One glutamate on this target gives the site its character. It sits on a strand, right beside a phenylalanine, so a binder has to answer a negative charge at the edge of a greasy surface. The target was a DUF4878 domain-containing protein from a Sphingobacteriales bacterium, and the binder was a small protein built around two long helices. Every structure and every outcome described here was computed; nothing was measured at the bench.

Target sequence: MKYLIPLLFIAAFFSCNENAYVKSKDPVDAAREFIRASLDGDFKKAKLYLARDDNNQNFYKLYIDKYDKLSSIEKDGFKKSSIIVNKVENINDSTIIVNYANSFKNKNFELKVYTEKGECWVDFYYGITGNLNIE

Starting binder: EEEEDDEDFLEALLKQALKILEKIKKKLIKRAGGSSSSSSEEKINRKFSKIAKKALERIKEFKEAFE

Structure prediction before any mutation:
């Protein structure tokens, strides 16, 4: 009597593939994910949300450069901080403004999040300059 | 040290903002038809000054987040 045991040596190779991140399609979640990533120094994740225009790219690079020069104590403070959402304002069906702070510095900031073709984009430049455009 | 890094950061923010403000001023002049009448120029300067002041105030607040 022969045993046919074609079963499964899969257990030896069972490993969850790490970190398949999926970009959030909810604007408030997108804002939280961008803010957390920015506080953590996870700029690969933050850039998934960052609006693609030159102003946003240029100003976020300045944030990265500043963050990278922070002491380990300052970075640890940001990484351990909580995000405090003070207000979410719906500007229209595709755009919100999020007023927030982190628990390390307790300073209020704003972000704009807009949805385009089912994808959320964070306007970090709005938060820094308050809409330095004349469009 | 940290003070120097903070001043470098503010300087970098201001340089970037000034480039944008320069473009804004040029666009305001262009929309006015390139007129250089003293009345047109005064209106452009007032509008530009308001935009620049607001942006600079917000940039200072953003820089203070790292203090």
């Amino acid at each position: 009597m022969k045993y046919l045991i074609p079963l499964l040596f899969i257990a030896a190779f069972f490993s969850c593939n790490e970190n398949a991140y999926v970009k959030s399609k909810d604007p408030v979640d997108a804002a939280r994910e961008f803010i957390r990533a920015s506080l953590d120094g996870d700029f690969k994740k933050a850039k998934l949300y960052l609006a693609r225009d030159d102003n946003n790219q240029n100003f976020y690079k300045l944030y990265i450069d500043k963050y990278d020069k922070l002491s380990s104590i300052e970075k640890d403070g940001f990484k351990k901080s909580s995000i405090i959402v003070n207000k979410v304002e719906n500007i229209n069906d595709s755009t919100i403004i999020v007023n927030y702070a982190n628990s390390f510095k307790n300073k209020n900031f704003e972000l704009k999040v807009y949805t385009e073709k089912g994808e959320c984009w964070v306007d970090f430049y709005y938060g820094i300059t308050g809409n330095l455009n004349i469009e | 040290e940290e003070e120097e890094d903070d001043e470098d950061f503010l300087e970098a923010l201001l340089k970037q903002a000034l480039k944008i403000l320069e473009k804004i001023k040029k666009k305001l002049i262009k929309r006015a038809g390139g007129s250089s009448s003293s009345s047109s120029e005064e209106k452009i300067n007032r509008k530009f000054s308001k935009i620049a002041k607001k942006a600079l105030e917000r940039i200072k607040e953003f820089k203070e987040a790292f203090e």

That glutamate is Glu110, and in the starting model the binder's Arg58, on helix 2, formed a salt bridge with it. Nearby on the same helix, the binder's Phe62 and Phe66 lay among target aromatics, including Tyr63, Phe78, Phe109 and Phe124. Helix 1 ran along the target's Phe59 and Leu62, then down toward Leu132 and Ile134. This starting binder was the first incumbent.

## Design 1

The changes were F9S and A55L, one on each helix, and F66M near the end of helix 2. The binder carrying all three was predicted to fall far short of the incumbent, which stayed in place. In the incumbent, the binder's Phe9 covered target Leu62 and Lys66, Ala55 touched Leu132, and Phe66 sat among Tyr63, Lys66, Leu70 and Phe78. The model could not settle on a reliable arrangement for the new version, so there were no new contacts to compare. A likely factor was the loss of two aromatic rings, though the set cannot say which change mattered most.

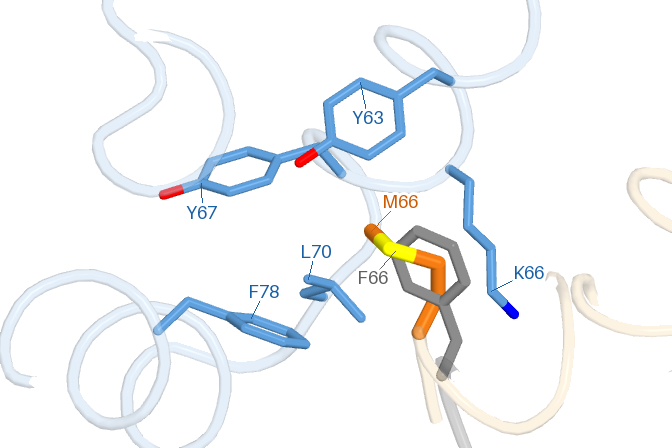
Close-up of F66M with target residues Tyr63, Lys66, Tyr67, Leu70 and Phe78; the old side chain is gray, the new one orange and the target blue. Each close-up shows one of several predicted models, with close polar atoms joined by dashes; the discussion ignores those that don't recur across predictions.

## Design 2

A single change, A65Q, near the end of helix 2. The modelled grip of this variant on the target tightened, and it became the new incumbent. The binder's Ala65 had rested against target Phe109, and Gln65 kept that contact. Close by, the binder's Glu64 now lay against Lys107 as well, while Arg31, far away on helix 1, lost a hydrogen bond to the backbone of Glu135. The longer side chain probably covered more surface beside Phe109. Because the change came alone, the predicted gain belongs to it.

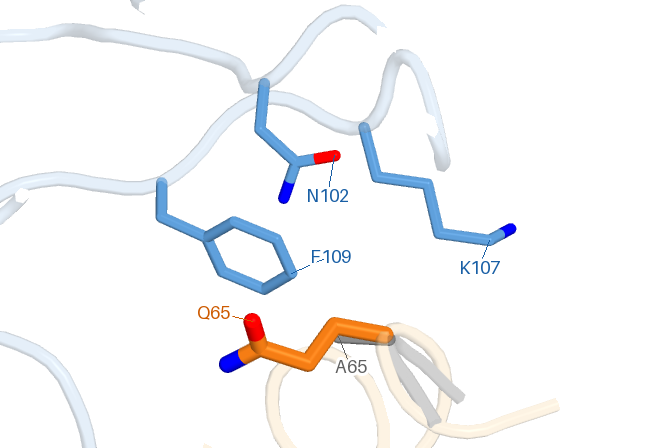
Close-up of A65Q with target residues Asn102, Lys107 and Phe109.

## Design 3

The changes were L13F on helix 1, with E61N and F62M on helix 2. With all three made, predicted binding was badly compromised, and the incumbent held. The binder's Leu13 had nestled against target Phe59 and Leu62. Glu61 was only just within reach of Phe109, while Phe62 filled a space lined by Phe109, Phe124 and Ile128. No trustworthy arrangement emerged for the replacements. One plausible reason is that methionine gave up the flat ring that had faced aromatic neighbors at position 62, but the bulkier ring at 13 may have contributed too.

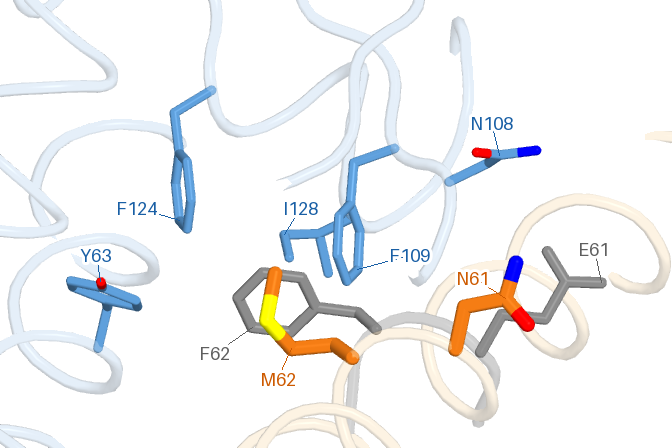
Close-up of F62M and E61N with target residues Tyr63, Asn108, Phe109, Phe124 and Ile128.

## Design 4

All three changes fell on helix 2: R58K, I59Q and Q65N. The binder with this set was predicted to underperform the incumbent by a wide margin, so it was dropped. In the incumbent, Arg58 held target Glu110 through a salt bridge, and its side chain also hydrogen-bonded to the backbone of Tyr126 and Gly127. Ile59 lay against Thr129 and shared a backbone-to-backbone hydrogen bond with Ile128; Gln65 covered Phe109. The new contacts could not be modelled with confidence. Lysine keeps arginine's charge but has fewer hydrogen-bonding groups, which may have cost something here, alongside the swap of a greasy isoleucine for a polar glutamine.

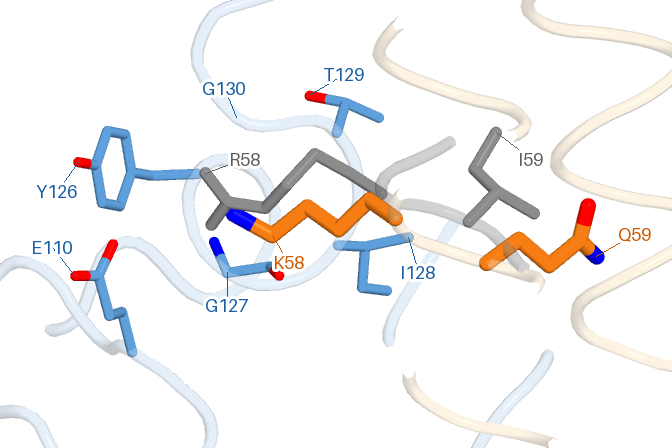
Close-up of R58K and I59Q, laid onto the earlier design's pose, with target residues Glu110, Tyr126, Gly127, Ile128, Thr129 and Gly130.

## Design 5

The changes were L13Y and I20Q on helix 1, and E61A on helix 2. The predicted grip of this variant loosened, and the incumbent stayed. Tyr13 looked busy: it kept target Phe59 and Leu62, reached Ile128, and hydrogen-bonded to the backbone of Phe59 and Tyr63. Gln20 gained a hydrogen bond to Asn55 but gave up the contacts Ile20 had made with Phe59 and Tyr125. Ala61 stayed at the fringe of Phe109, as Glu61 had. Elsewhere, the binder's Phe9 lost Leu62 and Ile59 lost its backbone bond to Ile128. Polar glutamine was probably a poor trade for isoleucine beside those aromatics.

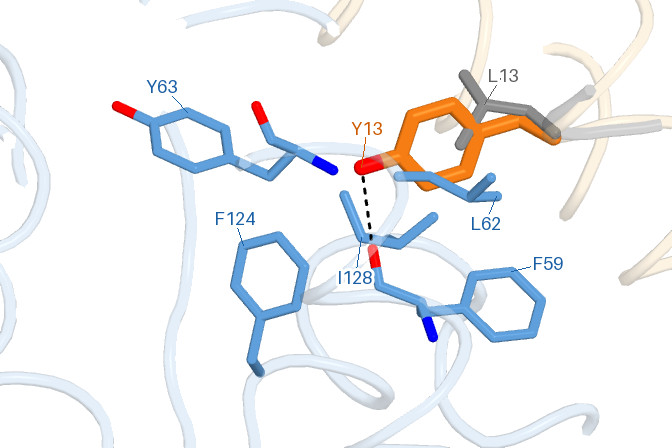
Close-up of L13Y with target residues Phe59, Leu62, Tyr63, Phe124 and Ile128.

## Design 6

All three changes sat on helix 1: D5S near its start, and K27R and R31V toward its end. With them made, binding would probably have been untouched; the prediction was about level, and the incumbent was kept. Ser5 lay near target Lys66 and Lys69, where Asp5 had only brushed Lys66. Arg27 rested on Ile134 just as Lys27 had. Val31 lost the slight contact Arg31 had made with Ile134 and Glu135. These positions lay at the margin of the interface, which likely explains why so little changed.

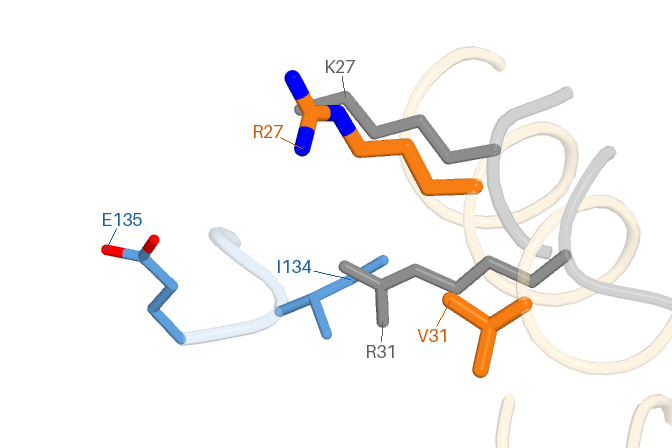
Close-up of K27R and R31V with target residues Ile134 and Glu135.

## Design 7

The changes were I20L and I24L on helix 1, and I59K on helix 2. The binder with these three was predicted to do far worse than the incumbent, which stayed. The binder's Ile20 had touched target Asn55, Phe59, Tyr125 and Leu132, and Ile24 had covered Leu132 and Ile134. Ile59 had faced Thr129 and bonded through its backbone to Ile128. The model offered no dependable placement for the new side chains. Lysine at 59 put a charge where a greasy side chain had been, a plausible cost, but the two leucines cannot be cleared of blame.

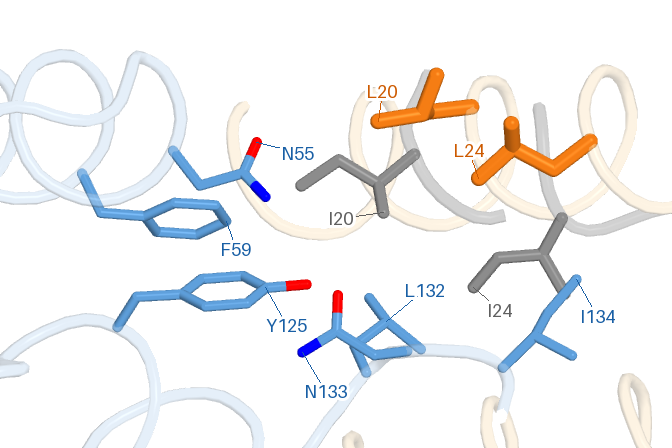
Close-up of I20L and I24L, laid onto the earlier design's pose, with target residues Asn55, Phe59, Tyr125, Leu132, Asn133 and Ile134.

## Design 8

The changes were D6N and L28K on helix 1, and K54R on helix 2. The predicted grip on the target tightened, and this version became the incumbent. Asn6 replaced Asp6's salt bridge to target Lys66 with a hydrogen bond. Lys28 gave up Leu28's contact with Ile134 and came near Glu135, an opposite charge that may have helped. Arg54 touched nothing steadily. The binder's Leu13 reached Ile128 and Ile51 reached Leu132, while Ile59 lost its backbone bond to Ile128. On balance, the contacts do not clearly account for the gain.

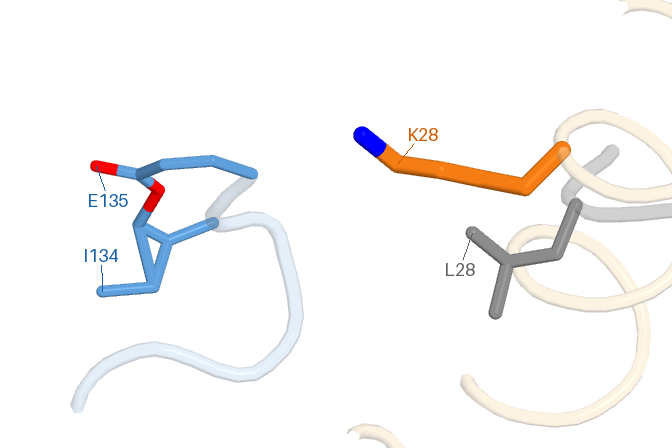
Close-up of L28K with target residues Ile134 and Glu135.

## Design 9

The changes were L13G on helix 1, with F62R and Q65L on helix 2. Had this version been made, its binding would probably have been severely compromised; the incumbent remained. Leu13 had been touching target Phe59, Leu62 and Ile128, and Phe62 had sat among Tyr63, Phe109, Phe124 and Ile128. Gln65 had covered Phe109. Again, no arrangement could be trusted. Glycine has no side chain to offer at 13, and arginine brings charge to a largely greasy setting at 62; either could have hurt.

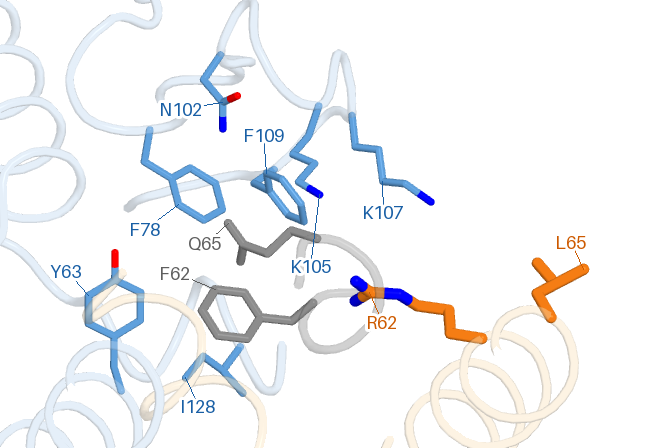
Close-up of F62R and Q65L, laid onto the earlier design's pose, with target residues Tyr63, Phe78, Asn102, Lys105, Lys107, Phe109 and Ile128.

## Design 10

The changes were E2S in the leading loop, Q16E on helix 1 and K47L at the start of helix 2. The binder with this set was predicted to outbind the incumbent, and it took over. Ser2 lost Glu2's faint contact with target Ser71. Glu16 kept Phe59 and added contact and a hydrogen bond with Asn58. Leu47 exchanged Lys47's hydrogen bond to the backbone of Glu135 for contact with Ile134. That greasy pairing may have contributed, but the three changes were never separated.

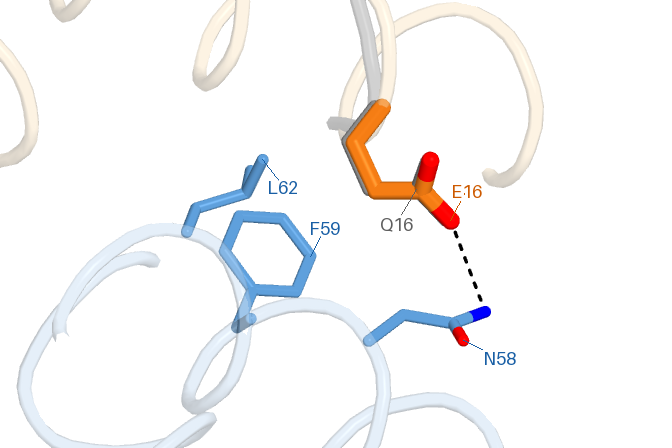
Close-up of Q16E with target residues Asn58, Phe59 and Leu62.

## Design 11

The changes were A12R and L13R, neighbors on helix 1, and L47E on helix 2. The modelled grip loosened drastically, and the incumbent stayed. The whole binder shifted on the target. Arg12 found no steady partner in place of Ala12's contact with target Leu62. Arg13 left Phe59, Leu62 and Ile128 for Asn55 and Tyr125, and Glu47 lost Ile134. The binder's Glu7 picked up a salt bridge with Lys66, while Asn6 lost its bond there. Three charged side chains replacing three greasy ones probably suited this surface poorly.

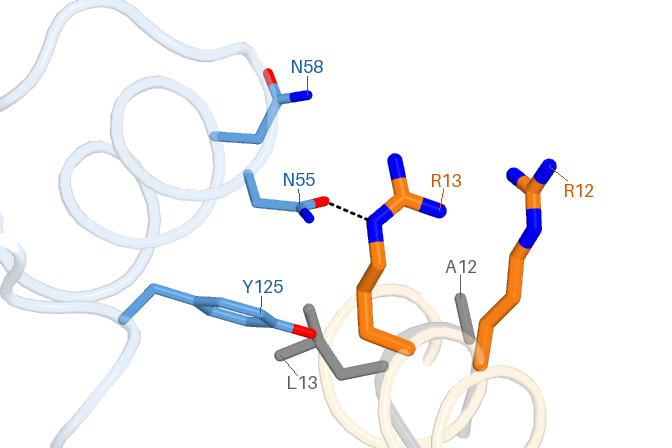
Close-up of L13R and A12R, with the old binder laid onto the new pose, and target residues Asn55, Asn58 and Tyr125.

## Design 12

One change, F62Y, on helix 2. If it were made, binding would probably be untouched; the prediction was about even, and the incumbent was kept. Tyr62 held all four of Phe62's target neighbors: Tyr63, Phe109, Phe124 and Ile128. Two contacts faded elsewhere, the binder's Leu13 with Ile128 and Ile59 with Thr129. Tyrosine keeps the aromatic ring, which likely explains the even result.

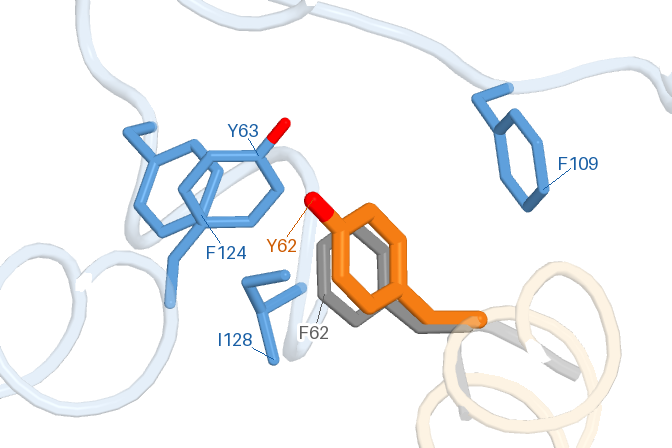
Close-up of F62Y with target residues Tyr63, Phe109, Phe124 and Ile128.

## Design 13

Another lone change, Q65I, near the end of helix 2. The binder carrying it was predicted to match the incumbent, which stayed. Ile65 kept Gln65's contact with target Phe109 and added Phe78. A greasy side chain evidently could sit beside these rings in the model, but the extra contact brought no clear predicted benefit.

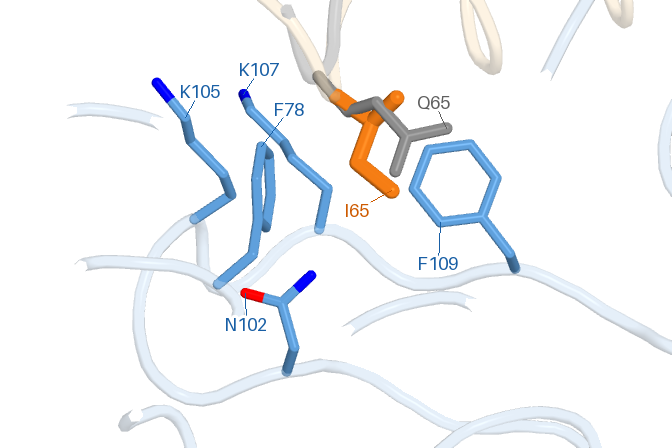
Close-up of Q65I with target residues Phe78, Asn102, Lys105, Lys107 and Phe109.

## Design 14

The changes were S2K in the leading loop, with E61G and Q65N on helix 2. The predicted grip neither tightened nor loosened, and the incumbent was retained. Lys2 formed a salt bridge with target Glu74 but also lay near Lys105, another positive charge, which may have offset the benefit. Gly61 stayed at the edge of Phe109. Asn65 hydrogen-bonded to Asn102 and touched Phe78, Lys105 and Phe109. The binder's Arg54 also gained a hydrogen bond to the backbone of Asn131, while Leu13 lost Ile128. More contacts, then, did not mean a better prediction.

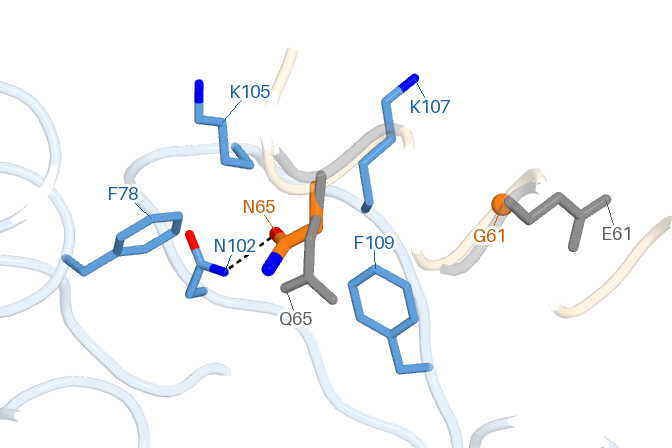
Close-up of Q65N and E61G with target residues Phe78, Asn102, Lys105, Lys107 and Phe109.

## Design 15

The changes were A17L on helix 1, with I51V and R58Q on helix 2. With these made, binding would probably have been heavily compromised, and the incumbent stayed. Gln58 still lay against target Thr129 and Gly130, but Arg58's salt bridge with Glu110 and its hydrogen bonds to the backbone of Tyr126 and Gly127 were gone. Val51 kept Ile134 and lost Leu132; Leu17 made only slight contacts. The binder's Glu16 also lost Asn58. Uncharged glutamine cannot answer Glu110's charge, a likely part of the loss, though not provably all of it.

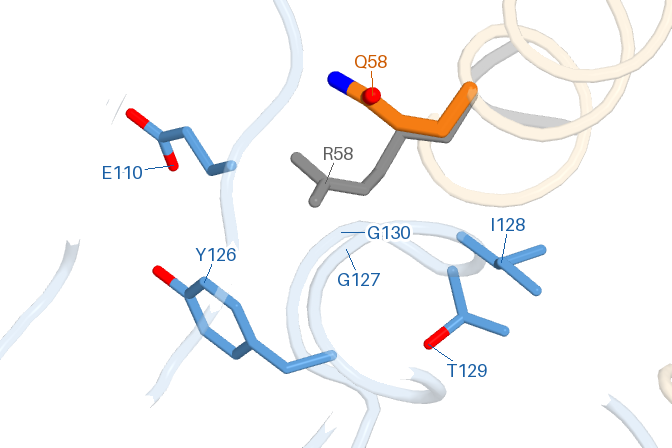
Close-up of R58Q with target residues Glu110, Tyr126, Gly127, Ile128, Thr129 and Gly130.

## Design 16

The changes were L13M on helix 1, with A55V and E61K on helix 2. The binder with this set was predicted to outbind the incumbent, and it replaced it. Met13 kept Leu13's contacts with target Phe59, Leu62 and Ile128. Val55 settled against Thr129, where Ala55 had made only slight contact, and Lys61's side chain hydrogen-bonded to the backbone of Asn108. Arg58 added a similar bond to Ile128. Against that, the binder's Ile20 and Ile51 both lost Leu132. The new contacts at 55 and 61 may have outweighed those losses, but the set was not taken apart.

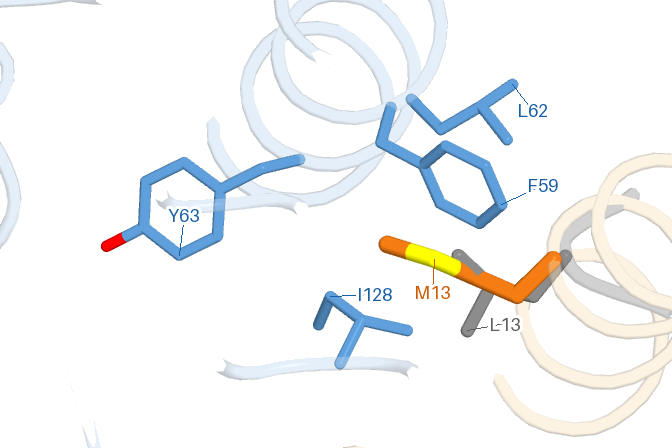
Close-up of L13M with target residues Phe59, Leu62, Tyr63 and Ile128.

## Where it ended

Design 16 was the overall best, predicted to bind far better than the starting binder. Whether it truly binds is unknown.

Final binder: ESEEDNEDFLEAMLKEALKILEKIKKKKIKRAGGSSSSSSEEKINRLFSKIAKRVLERIKKFKEQFE

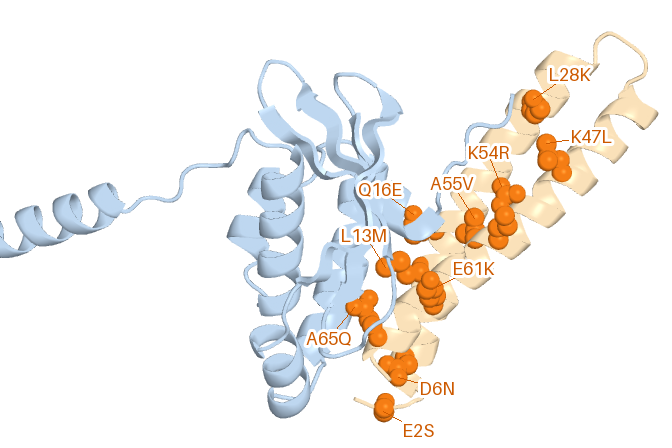
The whole final complex, target pale blue and binder pale orange, with side chains that differ from the start shown as orange spheres.

## What this target wants

The predictions favored arginine at binder position 58, facing Glu110 and the nearby backbone. Lysine and glutamine there both appeared in sets that fared far worse, though never alone. Position 62 favored an aromatic ring: tyrosine alone matched phenylalanine, while methionine and arginine came in losing sets. Phenylalanine at 9 and 66 is the cautious choice, since their replacements were tested only together.

Along helix 1, position 13 favored leucine or methionine against Phe59 and Leu62. Phenylalanine, tyrosine, glycine and arginine there all came in sets predicted to lose. Isoleucine at 20 and 59 is also the safer choice, again with the blame shared. Leucine at 47 suited Ile134 in a winning set, while glutamate there came in a losing one.

Position 65 was forgiving: glutamine improved on alanine, and isoleucine alone matched glutamine. The outer positions 5, 27 and 31 also tolerated change. Above all, the predictions advise against placing charge in the greasy stretches of this interface, and against giving up the arginine that answers Glu110.